Fitting a Helical Minibinder to an EF-Tu C-Terminal Domain Protein

The target is a Hymenobacter protein annotated as containing a translation elongation factor EFTu/EF1A C-terminal domain. Its sequence, which may cover only one domain, is: MKNSETKRLELDFTCSLPEVRLRPGLRTSVWAEDAPEYCTPCEFQQVAGSSAPVRVKVVVLDPDDRITERYVHATFYFGHPGRIVGYGQLVALVGEED

The binding site spans strands and loops. The target's strands contribute T6, R27 to S29, T40 to E43, V59 and L61, while its loops add C39, P63, D64 and the stretch from G79 to R83.

The binder has 81 residues and meets this surface with its first two helices. It starts as: QISANHKKLMIEIFELWEELFDAWWDKYKSGYGDKEIYNQIRKALREVTKLLVKGDKASEKELKKAIKKAEKALEKYEKSQ

Structure prediction before any mutation:
Amino acid sequence: MKNSETKRLELDFTCSLPEVRLRPGLRTSVWAEDAPEYCTPCEFQQVAGSSAPVRVKVVVLDPDDRITERYVHATFYFGHPGRIVGYGQLVALVGEED
Amino acid sequence: QISANHKKLMIEIFELWEELFDAWWDKYKSGYGDKEIYNQIRKALREVTKLLVKGDKASEKELKKAIKKAEKALEKYEKSQ
């Protein structure tokens, strides 16, 4: 129950803003391309690699369970109104035990 | 046309988003402690995040309502510290 309100997403991420330092602890909002009204807070946890696309693991707040396995391969956007930080394709939902 | 008041409210929403995010992350790390406070933080955070994405399409009424909810949730959180 407790961690059912967050999801761990693994994505192939491309940063769109050169001034943004992609690193663990980066906080922003995320939304699926087809559902921008359901954007949610997230925090980058792992960043692996140095050239785009970069494999990232991101913790997102998803209490309504809107991000499901059907979004694998879908595009997600990251950022704030009027300022897209980047985008990525979902590789997997990472379980807490796996 | 976006009014000066709308812009001021959006700035306030972003500042509250940062505070709510920090509070949510604290409760997530600590195992959610007081469930009532956690739920109020979570709900307020979701609302302000939606309004940040809506941007200019968010009404001033929506912004003011979310600000009040966020302030109440943060007040409870700070009292619980």

All structures and effects on binding described here are computed, not measured. Each step applies mutations to the baseline, the best binder up to that point.

The first step combines R42→Y and G55→V, which probably leave the modelled binder holding the target about as tightly as before. On helix 2, the tyrosine lies against target L61 and P63 just as the arginine did, suggesting that either can cover this nonpolar patch. The loop valine meets target P81, which glycine only grazed, without evident benefit. The baseline stands.

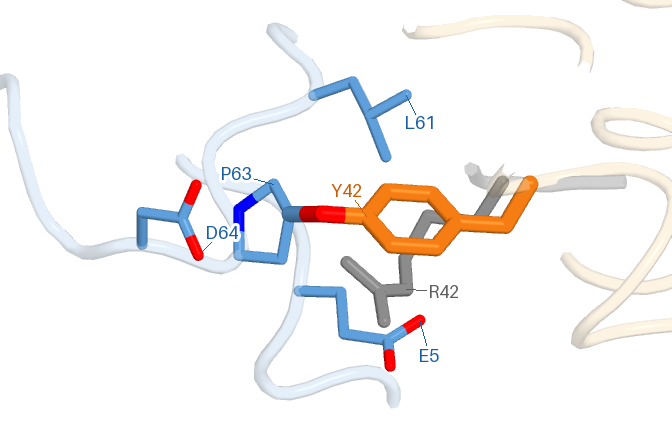
R42→Y near target L61 and P63, with the old side chain gray, the new one orange and target residues blue. Here and below, any dashes link polar atoms that lie close in one sampled model; only those that persist from model to model count as bonds in the text.

According to the prediction, F21→Y with L45→Q makes the binder no better or worse at holding the target. F21, on helix 1, rests on target R27 and P41 to E43. The tyrosine keeps R27 and P41 and hydrogen-bonds to the backbone of target T28 and C42. However, the glutamine gives up leucine's contact with P41, and the binder shifts, breaking the salt bridge from its D22 to R27. Gains and losses may cancel, and neither mutation is kept.

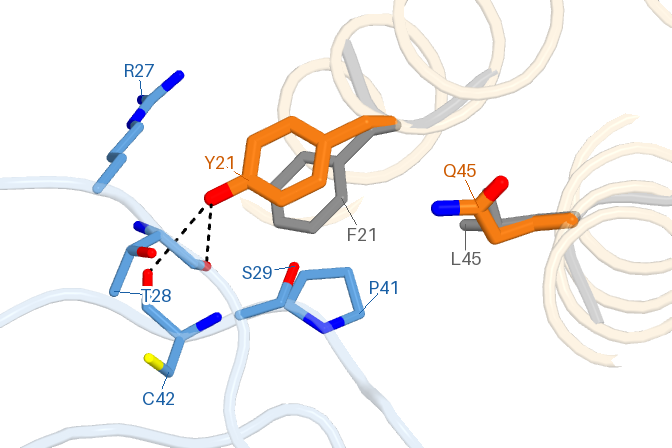
F21→Y and L45→Q near target R27, T28, P41 and C42, with the old binder laid onto the new pose.

With W17→H, D22→N and W25→Y, all on helix 1, predicted binding goes down. In the baseline, W17 lies on target R27 and T28, D22 pairs with R27, and W25 covers target E43 and V59. The variant cannot be placed reliably, so its contacts are unknown. Shrinking two rings while removing a charge may cost too much, but no single mutation can be blamed. All are discarded.

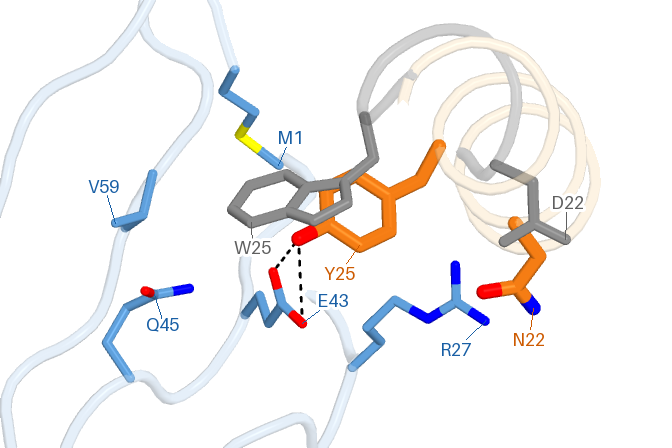
W25→Y and D22→N near target R27, E43 and V59.

Next come Q1→H and D26→N, which probably leave the modelled binder gripping the target more tightly. Neither the binder's first residue nor position 26 on helix 1 touches the target consistently, before or after, so the contacts do not explain the gain. Both mutations enter the baseline.

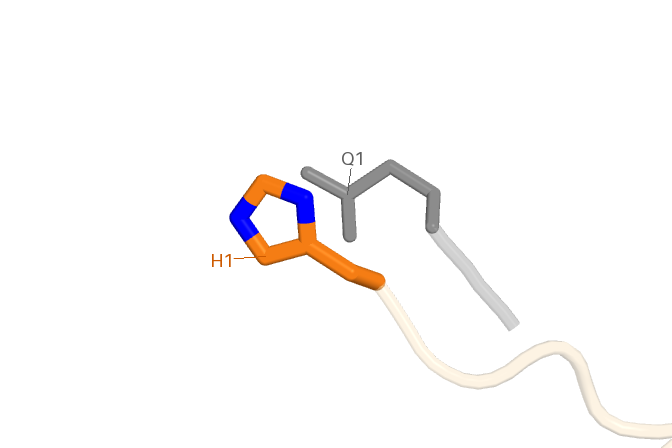
Q1→H, with no target residue close enough to draw.

According to the prediction, T49→Y makes the binder worse at holding the target. The threonine, on helix 2, sits against target C39, T40 and P41, whereas the tyrosine variant finds no dependable pose. A large ring plausibly cannot fit where a small branched side chain lies close to the target. T49 stays.

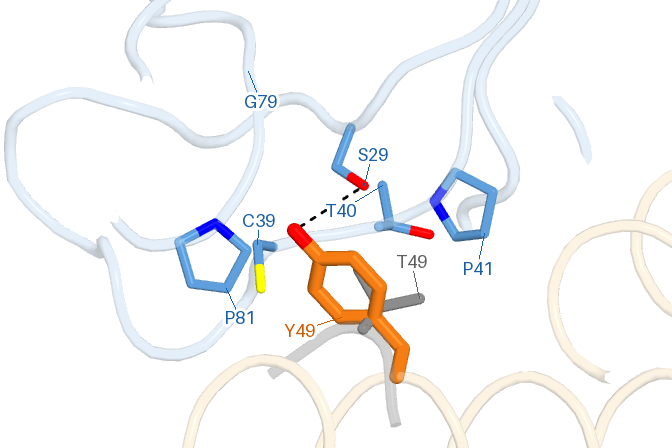
T49→Y near target C39, T40 and P41.

With F21→M, computed binding goes up. The phenylalanine touches target R27, P41 and C42, while the methionine settles on target S29, C39, T40 and P41. The binder shifts too, moving its W17 from target R27 and T28 to S29 and P81. A flexible nonpolar chain may follow this surface better than a rigid ring. Made alone, this mutation earns the credit, and it joins the baseline.

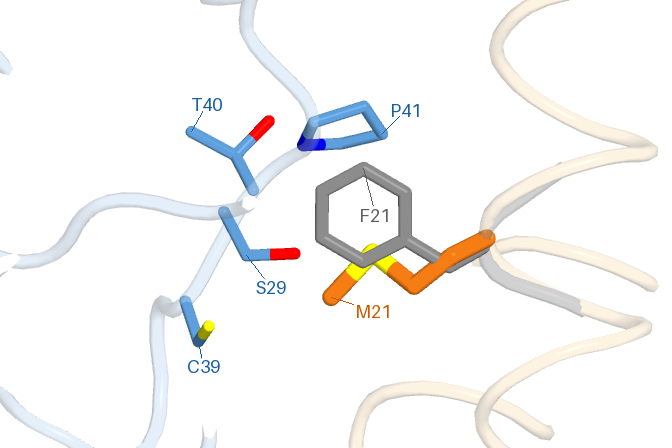
F21→M near target S29, C39, T40 and P41, with the old binder laid onto the new pose.

Together, W25→N, Y38→N and R42→K probably leave the modelled binder attached far less tightly. W25 now spreads across target R27, P41, C42, E43 and L61, but asparagine only brushes R27 and E43. On helix 2, position 38 loses target P63, and the lysine trades arginine's salt bridge with target D64 for one with target E5. The pose moves, and binder F14 leaves target H80. Losing the broad indole ring is a likely cause, though it is not isolated. The baseline is unchanged.

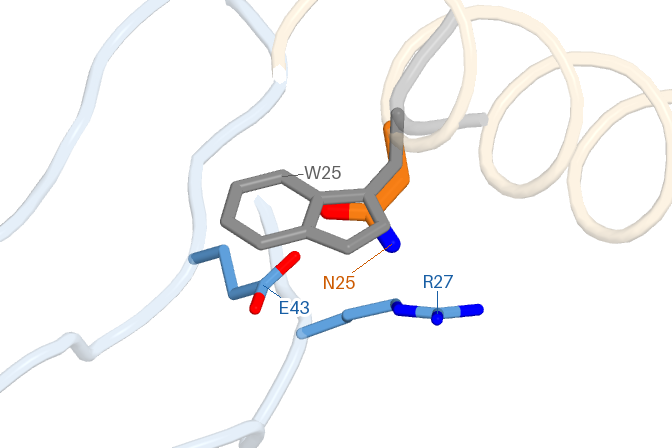
W25→N near target R27 and E43, with the old binder laid onto the new pose.

According to the prediction, I2→P with W25→Y makes the binder much worse at holding the target. Position 2, in a loop, makes no lasting contact either way. The tyrosine retains only target E43 from tryptophan's wide footprint, and the binder again slides, pulling F14 off target H80. This points to position 25, where even a smaller aromatic ring seems insufficient. Both mutations are dropped.

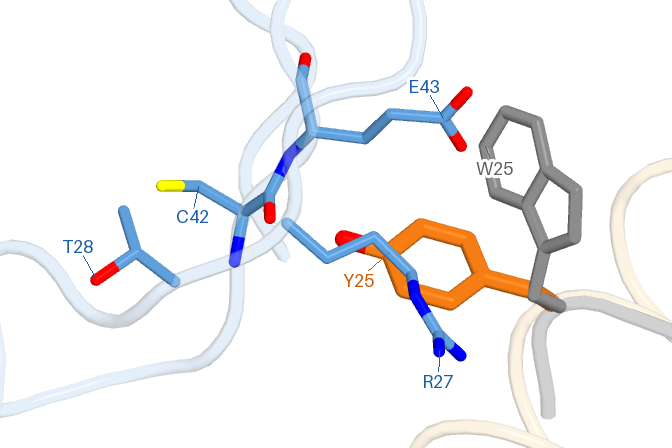
W25→Y near target R27, C42 and E43, with the old binder laid onto the new pose.

With F14→G and W17→H, predicted binding rises. On helix 1, glycine nearly abandons phenylalanine's contact with target H80. The histidine keeps H80 but loses tryptophan's contacts with target S29 and P81, while binder L52 now reaches H80. Removing bulk may let this target loop settle against both helices. W17→H also appeared in an earlier, unfavorable combination, so its value may depend on its neighbors. The pair is carried forward.

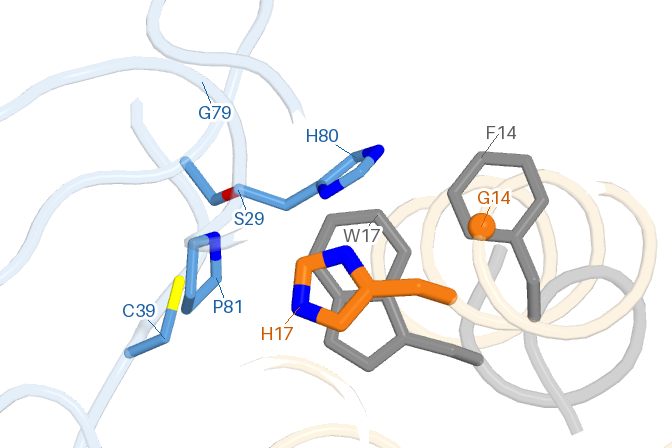
W17→H and F14→G near target S29, H80 and P81.

The pair H17→M and M21→Q probably leaves the modelled binder holding on less tightly. Methionine at 17 touches target H80 as histidine did. Glutamine at 21 hydrogen-bonds to target S29 and keeps T40 and P41, but loses C39. Burying an amide means stripping away its water, a cost the new bond may not repay. Neither change is retained.

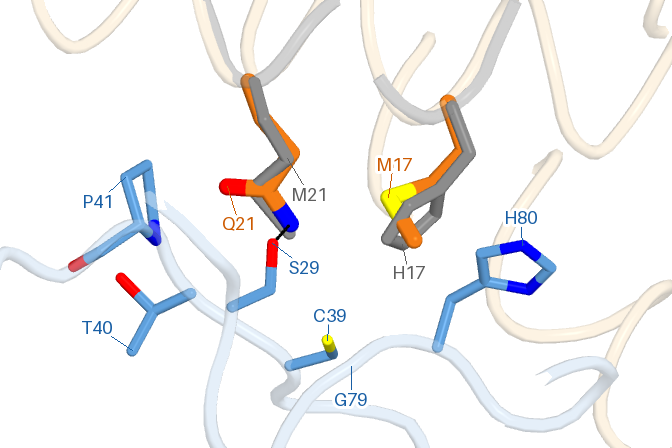
M21→Q and H17→M near target S29, C39, P41 and H80.

According to the prediction, M21→Q with N26→D makes the binder worse at holding the target. The glutamine again bonds to target S29, this time losing both C39 and T40. The aspartate forms a salt bridge with target R27 where asparagine had no regular partner, but binder K29 also comes near that like-charged arginine. Glutamine is common to both setbacks, suggesting that an amide suits position 21 poorly, although restoring D26 may contribute. The baseline holds.

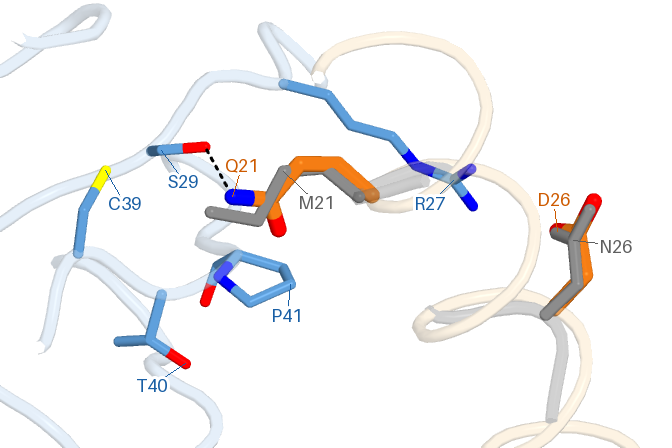
M21→Q and N26→D near target R27, S29 and P41.

With Y28→W and L45→H, computed binding increases. On helix 1, the tryptophan keeps tyrosine's contacts with target T6 and L61, reaches target M1 and hydrogen-bonds to the backbone of target K2. On helix 2, histidine rests on target C39, which leucine only skimmed, and binder M21 moves toward target R27 and T28. Either new ring may fill space that was poorly covered. Both are adopted.

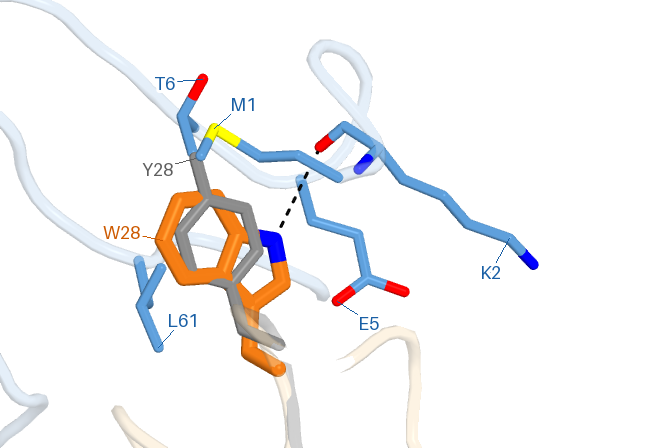
Y28→W near target M1, K2, T6 and L61.

The mutations E12→R, V48→M and S59→T probably leave the modelled binder bound more tightly. These positions, in helix 1, helix 2 and a loop respectively, make no sustained contact with the target in either form. Binder M21 regains target S29, while binder R42 loses its salt bridge to target D64. These small shifts offer no clear explanation. All three mutations pass into the baseline.

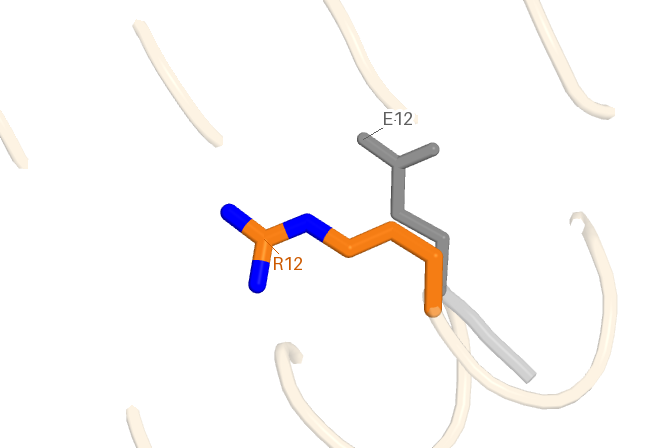
E12→R, with no target residue near enough to show.

According to the prediction, G14→N, Y38→W and N39→V make the binder far worse at holding the target. Asparagine at 14 only grazes target H80, as glycine did, and positions 38 and 39 remain out of steady contact. Elsewhere, binder E18 gains a hydrogen bond to H80, but binder L52 loses H80, M21 loses target R27, and H45 loses a hydrogen bond to target S29. The damage seems indirect and cannot be assigned to one mutation. The set is rejected.

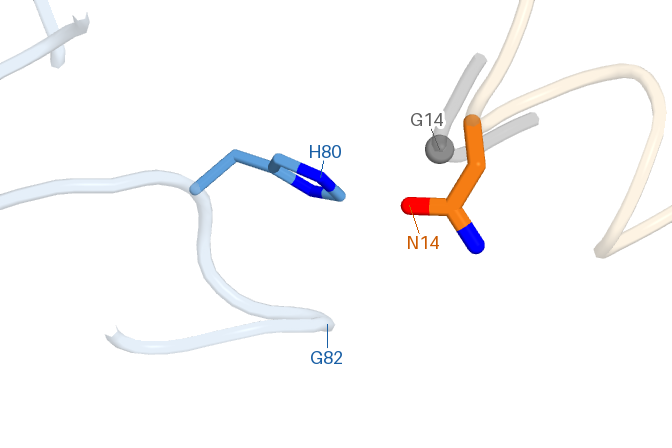
G14→N near target H80 and G82.

With I37→V and E75→K, predicted binding stays about where it was. These residues, on helices 2 and 3, have no stable contact with the target before or after, which fits the lack of effect. The baseline is kept.

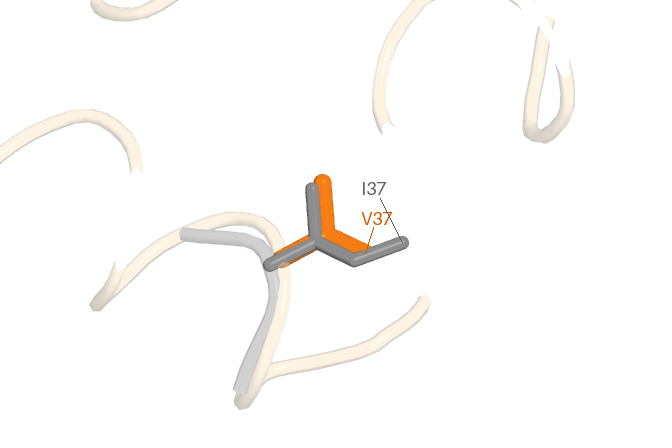
I37→V, with no target residue within drawing range.

Together, E18→Q, Y32→F and L52→Y probably leave the modelled binder holding the target much less tightly. On helix 1, the glutamine exchanges a salt bridge with target R83 for a hydrogen bond to target H80. Loop position 32 loses its faint touch on target K2. On helix 2, tyrosine lies on target P81 and G82 instead of leucine's H80 and P81, and binder M21 and H45 both lose target S29. The missing charge or the added bulk could be responsible. None is kept.

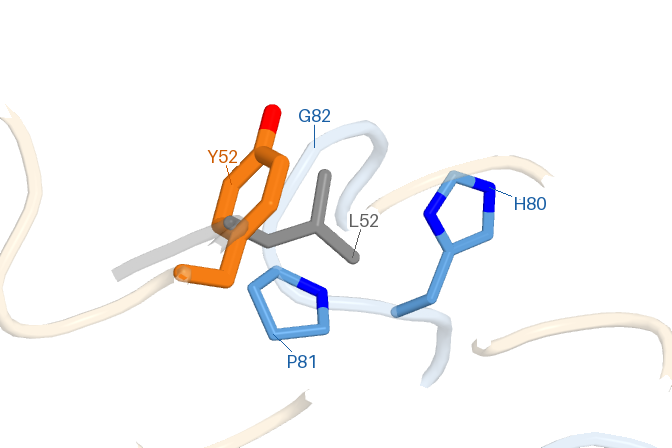
L52→Y near target H80, P81 and G82.

The best design is therefore the baseline reached with E12→R, V48→M and S59→T. It also carries Q1→H, F14→G, W17→H, M at 21 from F21→M, D26→N, Y28→W and L45→H. It has a confidently modelled interface and is predicted to bind far better than the starting design. Its sequence is: HISANHKKLMIRIGELHEELMDAWWNKWKSGYGDKEIYNQIRKAHREMTKLLVKGDKATEKELKKAIKKAEKALEKYEKSQ

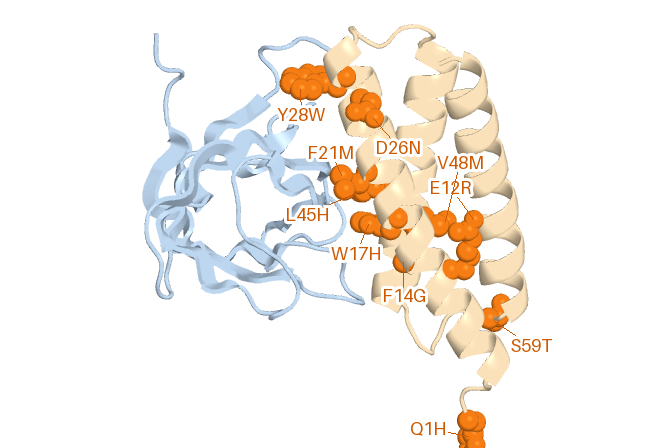
The final complex, with the target pale blue, the binder pale orange and side chains that differ from the start as orange spheres.

For this target, the predictions favor a nonpolar core on helix 1. Binder W24 covers target T40, P41 and L61, W25 spans the strands from R27 to V59 and L61, and W28 lies on T6 and L61. Position 21 does best with flexible methionine over target R27 to S29 and P41, the only improvement traced to a single mutation. Around this core, binder D22 and N26 offer polar partners to target R27, and E18 pairs with target R83. Near target H80, the smaller combination of binder G14 and H17 is preferred, with L52 alongside. Helix 2 also supplies H45 for target S29 and C39, a compact T49 for C39, V53 for P36 and P81, and R42 for P63.

The predictions disfavor tyrosine at binder position 49. With less certainty, because the changes came in groups, they also argue against shrinking W25, placing glutamine at 21, enlarging G14 or L52, and neutralizing E18. An added hydrogen bond or salt bridge does not by itself promise better predicted binding, particularly when close packing is lost along with it.